# Mutating a nanobody against a bacterial CO dehydrogenase flavoprotein domain

The target was a bacterial CO dehydrogenase flavoprotein C-terminal domain-containing protein.

Target sequence: MNANSCYVKFPQPASRYPYVGCGVALSSSGGNCSDIRVGFSGVGEWAFRDAGIENALKGQALNASSIAAAAEKAAEGKAVLSDHFVSEEYRRAMSKVFAKRAITKVS

Starting nanobody, numbered sequentially: QVQLQESGGGLVQAGGSLRLSCAASGSIVSDNVVGWYRQAPGKQRELVAAIFEGGITAYANSVKGRFTISRDNAANTVYLQMNSLKPEDTAVYYCNVLDLNDSTPGKVYWGQGTQVTVSS

Co-folded model of the target and the binder:
Amino acid sequence: MNANSCYVKFPQPASRYPYVGCGVALSSSGGNCSDIRVGFSGVGEWAFRDAGIENALKGQALNASSIAAAAEKAAEGKAVLSDHFVSEEYRRAMSKVFAKRAITKVS
Amino acid sequence: QVQLQESGGGLVQAGGSLRLSCAASGSIVSDNVVGWYRQAPGKQRELVAAIFEGGITAYANSVKGRFTISRDNAANTVYLQMNSLKPEDTAVYYCNVLDLNDSTPGKVYWGQGTQVTVSS
């Protein structure tokens, strides 16, 4: 059983909150995901766990294909912030990139 | 340290086109998020377009269908093709790079900007 975590972010210089932040904690055994937690900050009005990503990987083999497919679900069904500096479209794209990188790093 | 140099700005008539370039020192462009932002006088800097790994892009609604962001990884350069320009596109255009290969926190690099002026 391996358990690892990491956090990746696009920092906001004038705020302690990022424009986009993604935290991942993952437990694995024999190359399979035993448990995973994926949390986003700066994406929605409040921080949230991404059950879509979590459910896509729990009990699954951890490889580039499964991680990419799970990461594509980032922020699905969530209301996403938009402002002039970082739009909703940007936040959704970055959430996918950050989820993929964070899950890969801890796998 | 990464240095970014924008070029390609200038004066153009409404309906015209310009192509902006953002050249980076080092091989920073291929694996990172590169954005184009603009700032008009008296306004806040705003997102224009961004390009992510895997060719994913994002655009401000005001420029969709008119502007195209692209990347040349061999040249370590990102482009913004601006077509059907309008006076409201007049601004200083900046590129930035969010370095995803850095440790926490990630670093953001900015260029000095290039002026685009669209006359009616």

Every structure and effect on binding described here was computed, and none was measured.

## 1. I56L+L98Q+L100I+T104D

In this binder, I56L+L98Q+L100I+T104D sharply reduced predicted binding relative to the starting sequence. In the original CDR3, L98 lay against target F10 and M94, L100 lay against target F98 and R101, and T104 hydrogen-bonded to the backbone of target Y7. Binder I56, in CDR2, only grazed target A93. The mutant could not be placed reliably, so no single mutation could be blamed.

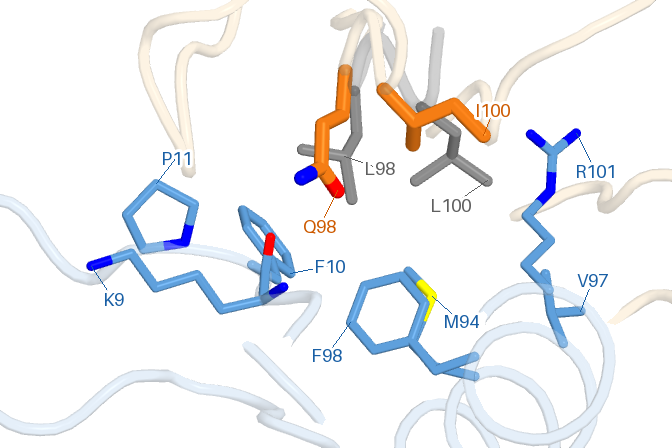
L98Q and L100I, laid onto the earlier pose near target F10, M94, F98 and R101, with old side chains gray, new ones orange and target residues blue. These views use one predicted model apiece and draw its polar contacts as dashes; the text follows the consensus of the predictions, so the two can differ.

## 2. A58V

A58V was evaluated next, and this binder was predicted to bind about as strongly as the parent sequence. Valine touched the same target residues as alanine at this CDR2 position, E89 and Y90, while the backbone hydrogen bond from binder Y59 to target E89 disappeared. The site apparently had room for a slightly larger side chain without rewarding it.

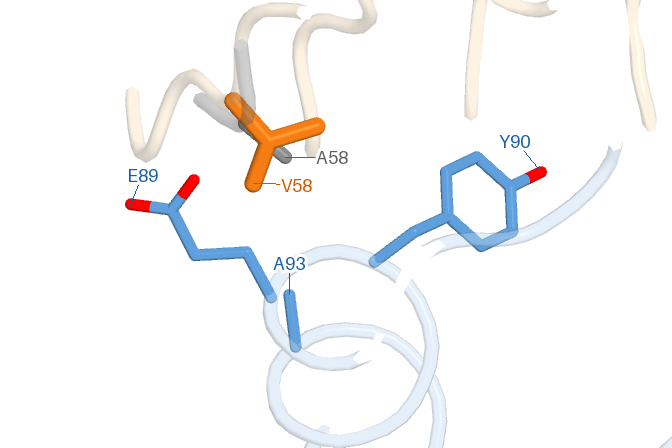
A58V beside target E89, Y90 and A93.

## 3. L100K

For L100K, the prediction was greatly weakened binding relative to the parent sequence. Binder L100 had rested against target F98 and R101, and the lysine variant had no dependable pose. A positive charge next to an arginine and an aromatic ring was probably a poor substitute for a nonpolar side chain.

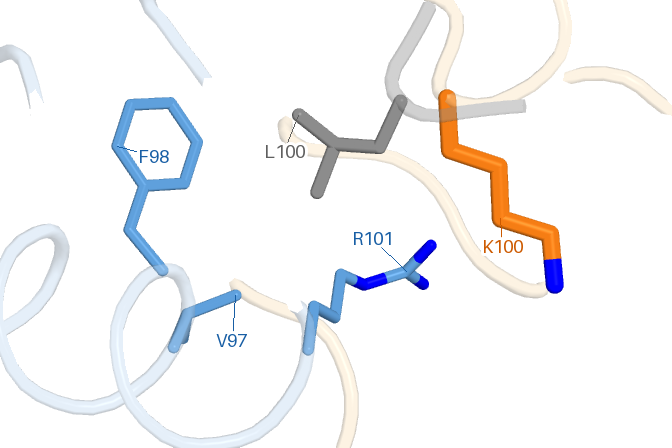
L100K, laid onto the earlier pose near target V97, F98 and R101.

## 4. D31L+L100H+P105A+G106D

In this binder, D31L+L100H+P105A+G106D lowered predicted binding severely. In the parent sequence, D31 of CDR1 had made a backbone hydrogen bond with target R101. In CDR3, L100 had met target F98 and R101, P105 had leaned on target K9, and G106 had brushed target K9 and P11. The mutant's placement was uncertain, leaving the individual effects unresolved.

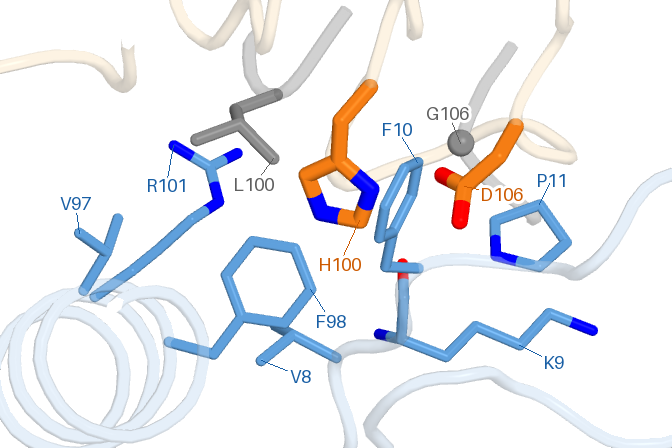
L100H and G106D near target K9, P11, F98 and R101.

## 5. F52Y+L98Q

With F52Y+L98Q, the binder was predicted to bind far more weakly than the parent sequence. Binder F52, in CDR2, had covered Y90, A93, M94 and V97 on a target helix, and binder L98 had touched target F10 and M94. Both mutations brought polar groups to a largely nonpolar surface, where shedding water is costly. That was a plausible cause, but no trustworthy pose emerged to support it.

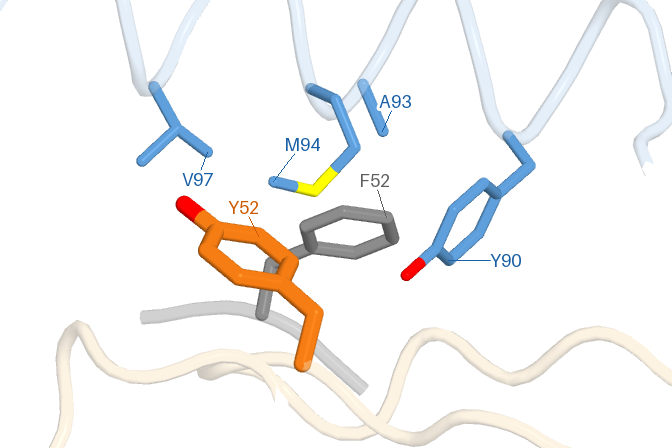
F52Y beside target Y90, A93, M94 and V97.

## 6. L98A

For L98A, the computed result was much weaker binding than the parent sequence, with no well-defined pose. Alanine is nonpolar but probably too short to reach target F10 and M94 as leucine had. This single mutation suggested that binder position 98 needed bulk to fill that space.

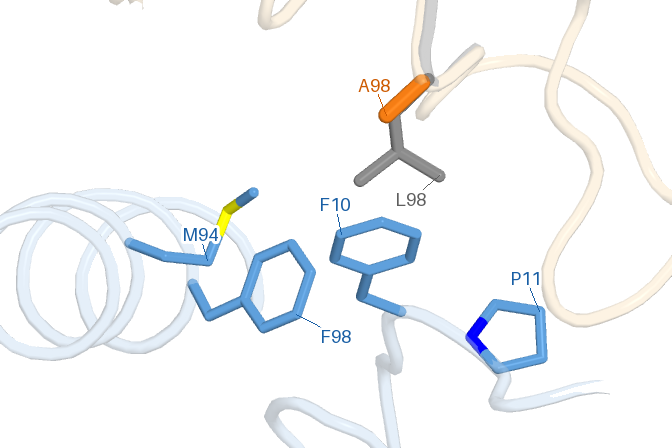
L98A, laid onto the earlier pose near target F10, P11, M94 and F98.

## 7. I56R

In this binder, I56R boosted predicted binding. Where isoleucine had hardly reached target A93, arginine lay against it and formed a salt bridge with target E72. Its long side chain suited a site with a nonpolar surface close by and an acid farther out. These gains evidently outweighed the nearby positive charge of target K96. The design became the parent sequence.

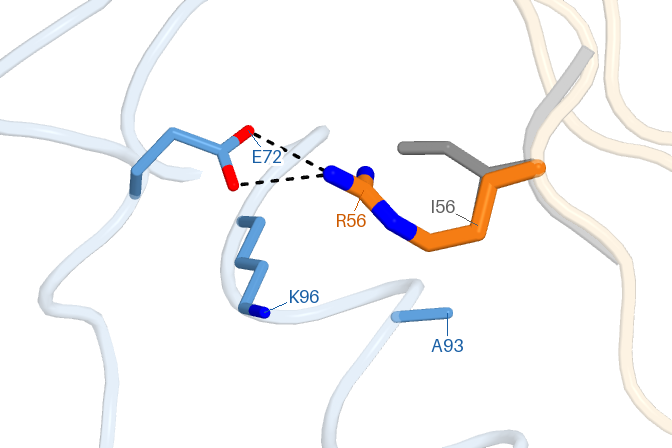
I56R among target E72, A93 and K96.

## 8. T57I+L100I

Once evaluated, T57I+L100I was expected to bind more weakly than the parent sequence. Binder position 57, in CDR2, stayed in marginal contact with target E89. Binder I100 made a backbone hydrogen bond with target R101 but lost leucine's side-chain contacts with target F98 and R101. Binder E53 also lost its contact with target V97 and its salt bridge to target R101. Isoleucine branches closer to the backbone and may have fitted less well, although T57I could have contributed.

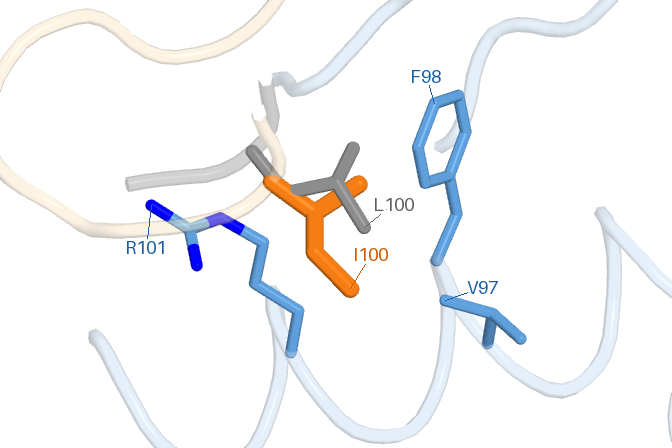
L100I near target V97, F98 and R101.

## 9. N101S+S103L

For N101S+S103L, the prediction was improved binding relative to the parent sequence. In CDR3, binder position 101 gave up a hydrogen bond to target R101. Binder position 103, previously without a lasting contact, now nestled against target V8, F98 and R101 and made a backbone-to-backbone hydrogen bond with target K9.

Elsewhere, binder E53 gained a salt bridge to target K100, binder P105 reached target P11, and binder L100 traded target F98 for V97. Burial of the new leucine was the likeliest explanation, though neither mutation was tested alone. Both were carried forward.

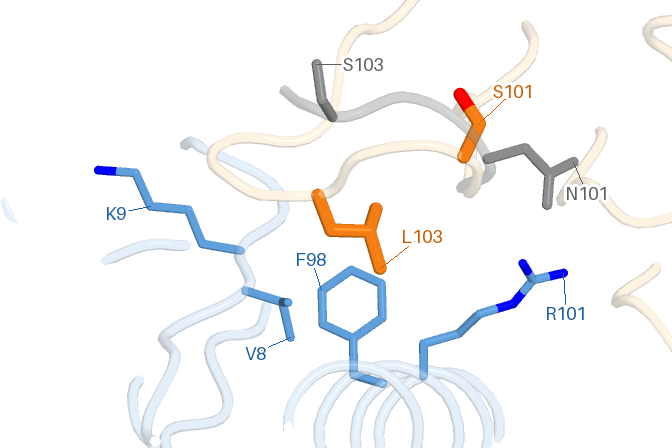
S103L and N101S near target V8, K9, F98 and R101, with the old binder laid onto the new pose.

## 10. L100V+T104D

In this binder, L100V+T104D reduced predicted binding. Binder V100 touched target F98 and R101, whereas leucine had touched V97 and R101. Binder T104 had skimmed target Y7, V8 and K105, but aspartate found no stable partner. Binder L103 gained target K105 while losing target F98 and the backbone bond to target K9, and binder P105 left target P11. The loss may therefore have come from a shift in the CDR3 loop.

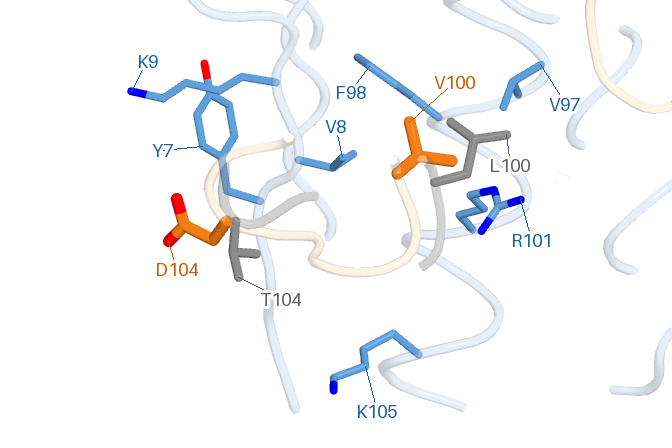
L100V and T104D near target Y7, V8, V97, F98, R101 and K105.

## 11. D31Y+F52Y+R56S+T104S

The binder carrying D31Y+F52Y+R56S+T104S was predicted to bind much more weakly than the parent sequence. Binder S56 lost the salt bridge to target E72 and the contact with A93. Binder Y52 kept target A93 and M94 but lost Y90 and V97. Binder Y31 no longer bonded to target R101, and binder E53 lost its salt bridge to target K100. A hydrogen bond from binder S104 to the backbone of target Y7 apparently could not offset these losses.

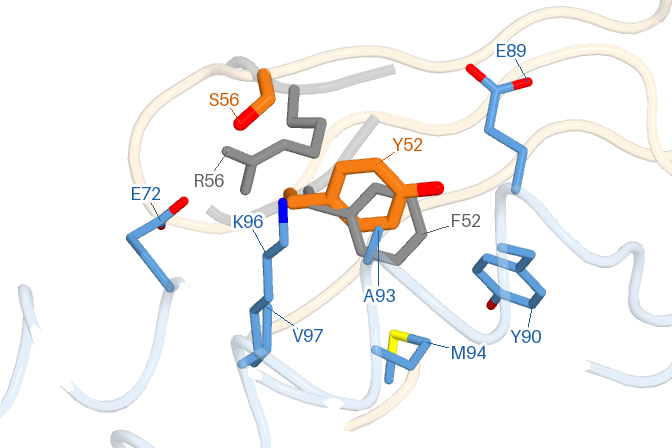
F52Y and R56S near target E72, Y90, A93, M94 and V97.

## 12. A58T+L98K+T104I+P105I

For A58T+L98K+T104I+P105I, computed binding was weakened relative to the parent sequence. Binder T58 kept target E89 but lost Y90. Binder K98 still touched target F10 and now contacted and hydrogen-bonded to Y90, but lacked leucine's contacts with target M94 and F98. Binder I104 met target K9 and P11, while binder I105 met target F10 and F98 and bonded to the K9 backbone.

Binder L100 lost target V97, L103 lost target F98, and E53 lost its salt bridge to target K100. The new contacts seemed not to repay the lost ones and the cost of burying a lysine.

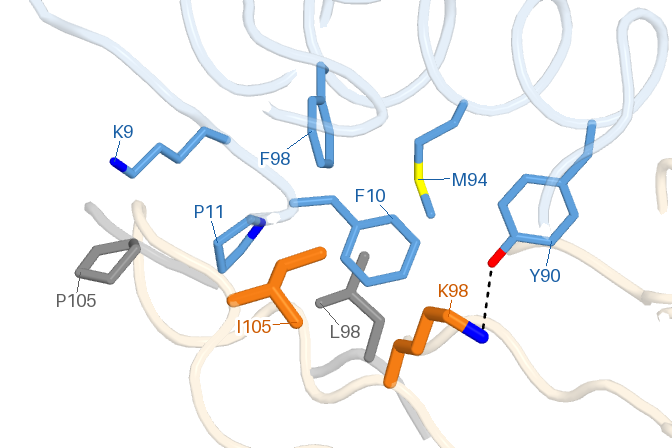
L98K and P105I near target K9, F10, Y90, M94 and F98.

## 13. G55D+G106I

In this binder, G55D+G106I left predicted binding essentially unaltered. Binder position 55, in CDR2, had no persistent target contact either way. Binder I106 exchanged glycine's backbone hydrogen bond with target K9 for side-chain contacts with K9 and F10. Binder R45, in the framework, gained target F85, and L103 gained target K105. However, binder L98 lost target F98, L100 lost target V97, and L103 lost its backbone bond to target K9. Gains and losses appeared to cancel, and the parent sequence was kept.

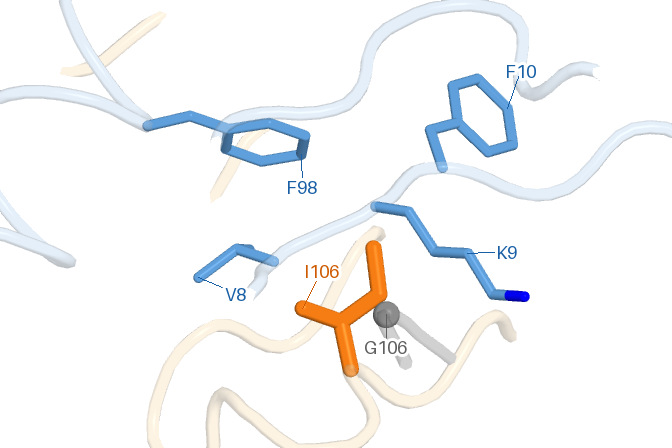
G106I near target V8, K9, F10 and F98.

## 14. T104D

Evaluated alone, T104D gave a binder predicted to bind far more weakly than the parent sequence. Aspartate only grazed target Y7 and formed no salt bridge with target K105. Binder L103 again gained target K105 while losing F98 and the K9 backbone bond, and binder L100 moved from target V97 to F98. In this parent sequence, aspartate seemed to disturb its neighbors' fit. The contacts did not explain why design 10, which also carried it, suffered less.

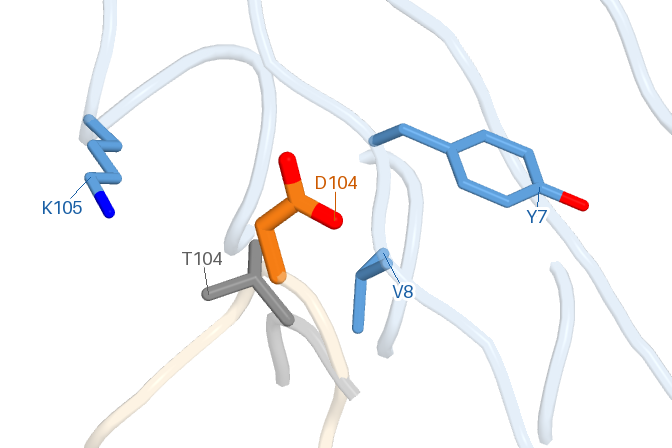
T104D near target Y7, V8 and K105.

## 15. F52L+Y59T+L98M+L103F

For F52L+Y59T+L98M+L103F, the prediction was drastically weakened binding relative to the parent sequence. The mutations replaced binder F52 over target Y90, A93, M94 and V97, binder L98 against target F10, M94 and F98, and binder L103 against target V8, F98 and R101. Binder Y59 had made a backbone bond with target E89. No reliable pose was found. Positions 52, 98 and 103 all stayed nonpolar, so shape may have mattered, but the effects could not be separated.

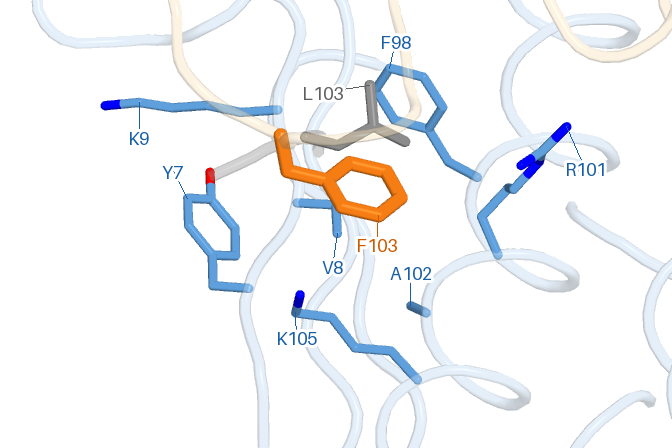
L103F, laid onto the earlier pose near target V8, K9, F98 and R101.

## 16. V34A+A58V+T104D+G106I

In this binder, V34A+A58V+T104D+G106I raised predicted binding. Binder position 34, in CDR1, made no steady contact before or after. Binder V58 retained target E89 and Y90, D104 lightly touched target K105, and I106 replaced glycine's backbone bond with side-chain contacts to target K9 and F10. Binder L103 gained target K105, while Y59 lost its bond to target E89, L98 lost target F98, and L100 lost target V97.

These contacts did not explain the gain. T104D alone had been very unfavorable, A58V had been neutral earlier, and G106I had been neutral alongside G55D. V34A was never tested alone. The effects probably depended on one another, and all four mutations were kept.

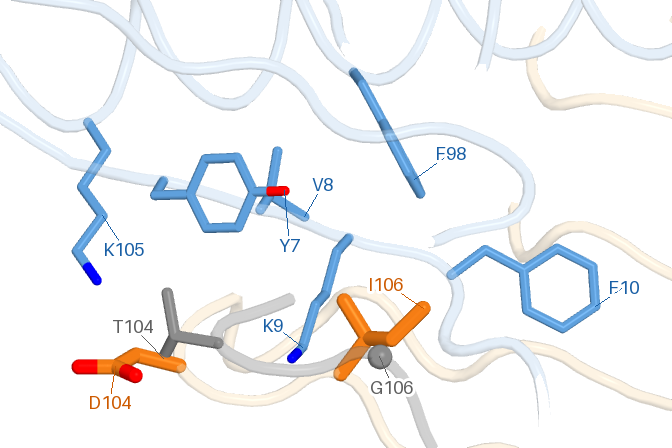
G106I and T104D near target Y7, K9, F10 and K105.

## What the predictions favor

Design 16 was the best overall, with a confidently modelled interface and far stronger predicted binding than the start. It carried V34A+I56R+A58V+N101S+S103L+T104D+G106I.

Final sequence: QVQLQESGGGLVQAGGSLRLSCAASGSIVSDNVAGWYRQAPGKQRELVAAIFEGGRTVYANSVKGRFTISRDNAANTVYLQMNSLKPEDTAVYYCNVLDLSDLDPIKVYWGQGTQVTVSS

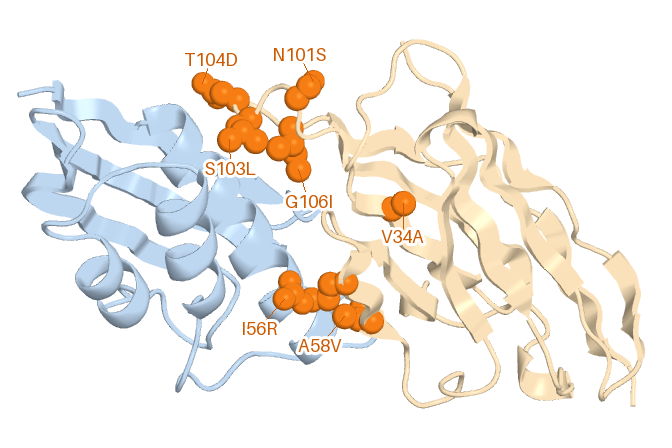
The final complex, with the target pale blue, the binder pale orange and side chains that differ from the start as orange spheres.

The predictions favored nonpolar cover for the target's helical face and neighboring strand. Binder F52 spanned target Y90, A93, M94 and V97, and L98 met target F10 and M94. Binder L100 lay against target R101, L103 against target V8, R101 and K105, and I106 and V108 against target F10. Position 58 accepted alanine or valine. The unmutated framework residues Y37, E46, L47 and W110 held the target's H84 and F85 loop.

Around this core, the models favored complementary charges: binder R56 with target E72, binder E53 with target R101, and binder K64 with target E89. Arginine at 56 was the only gain traced to a single mutation.

The predictions argued against shrinking binder L98 or putting lysine at 100. Every design that replaced F52, L98 or L100 scored worse, though usually with other mutations present. Aspartate at binder position 104 was best avoided outside the final combination, the only setting in which it accompanied a predicted gain.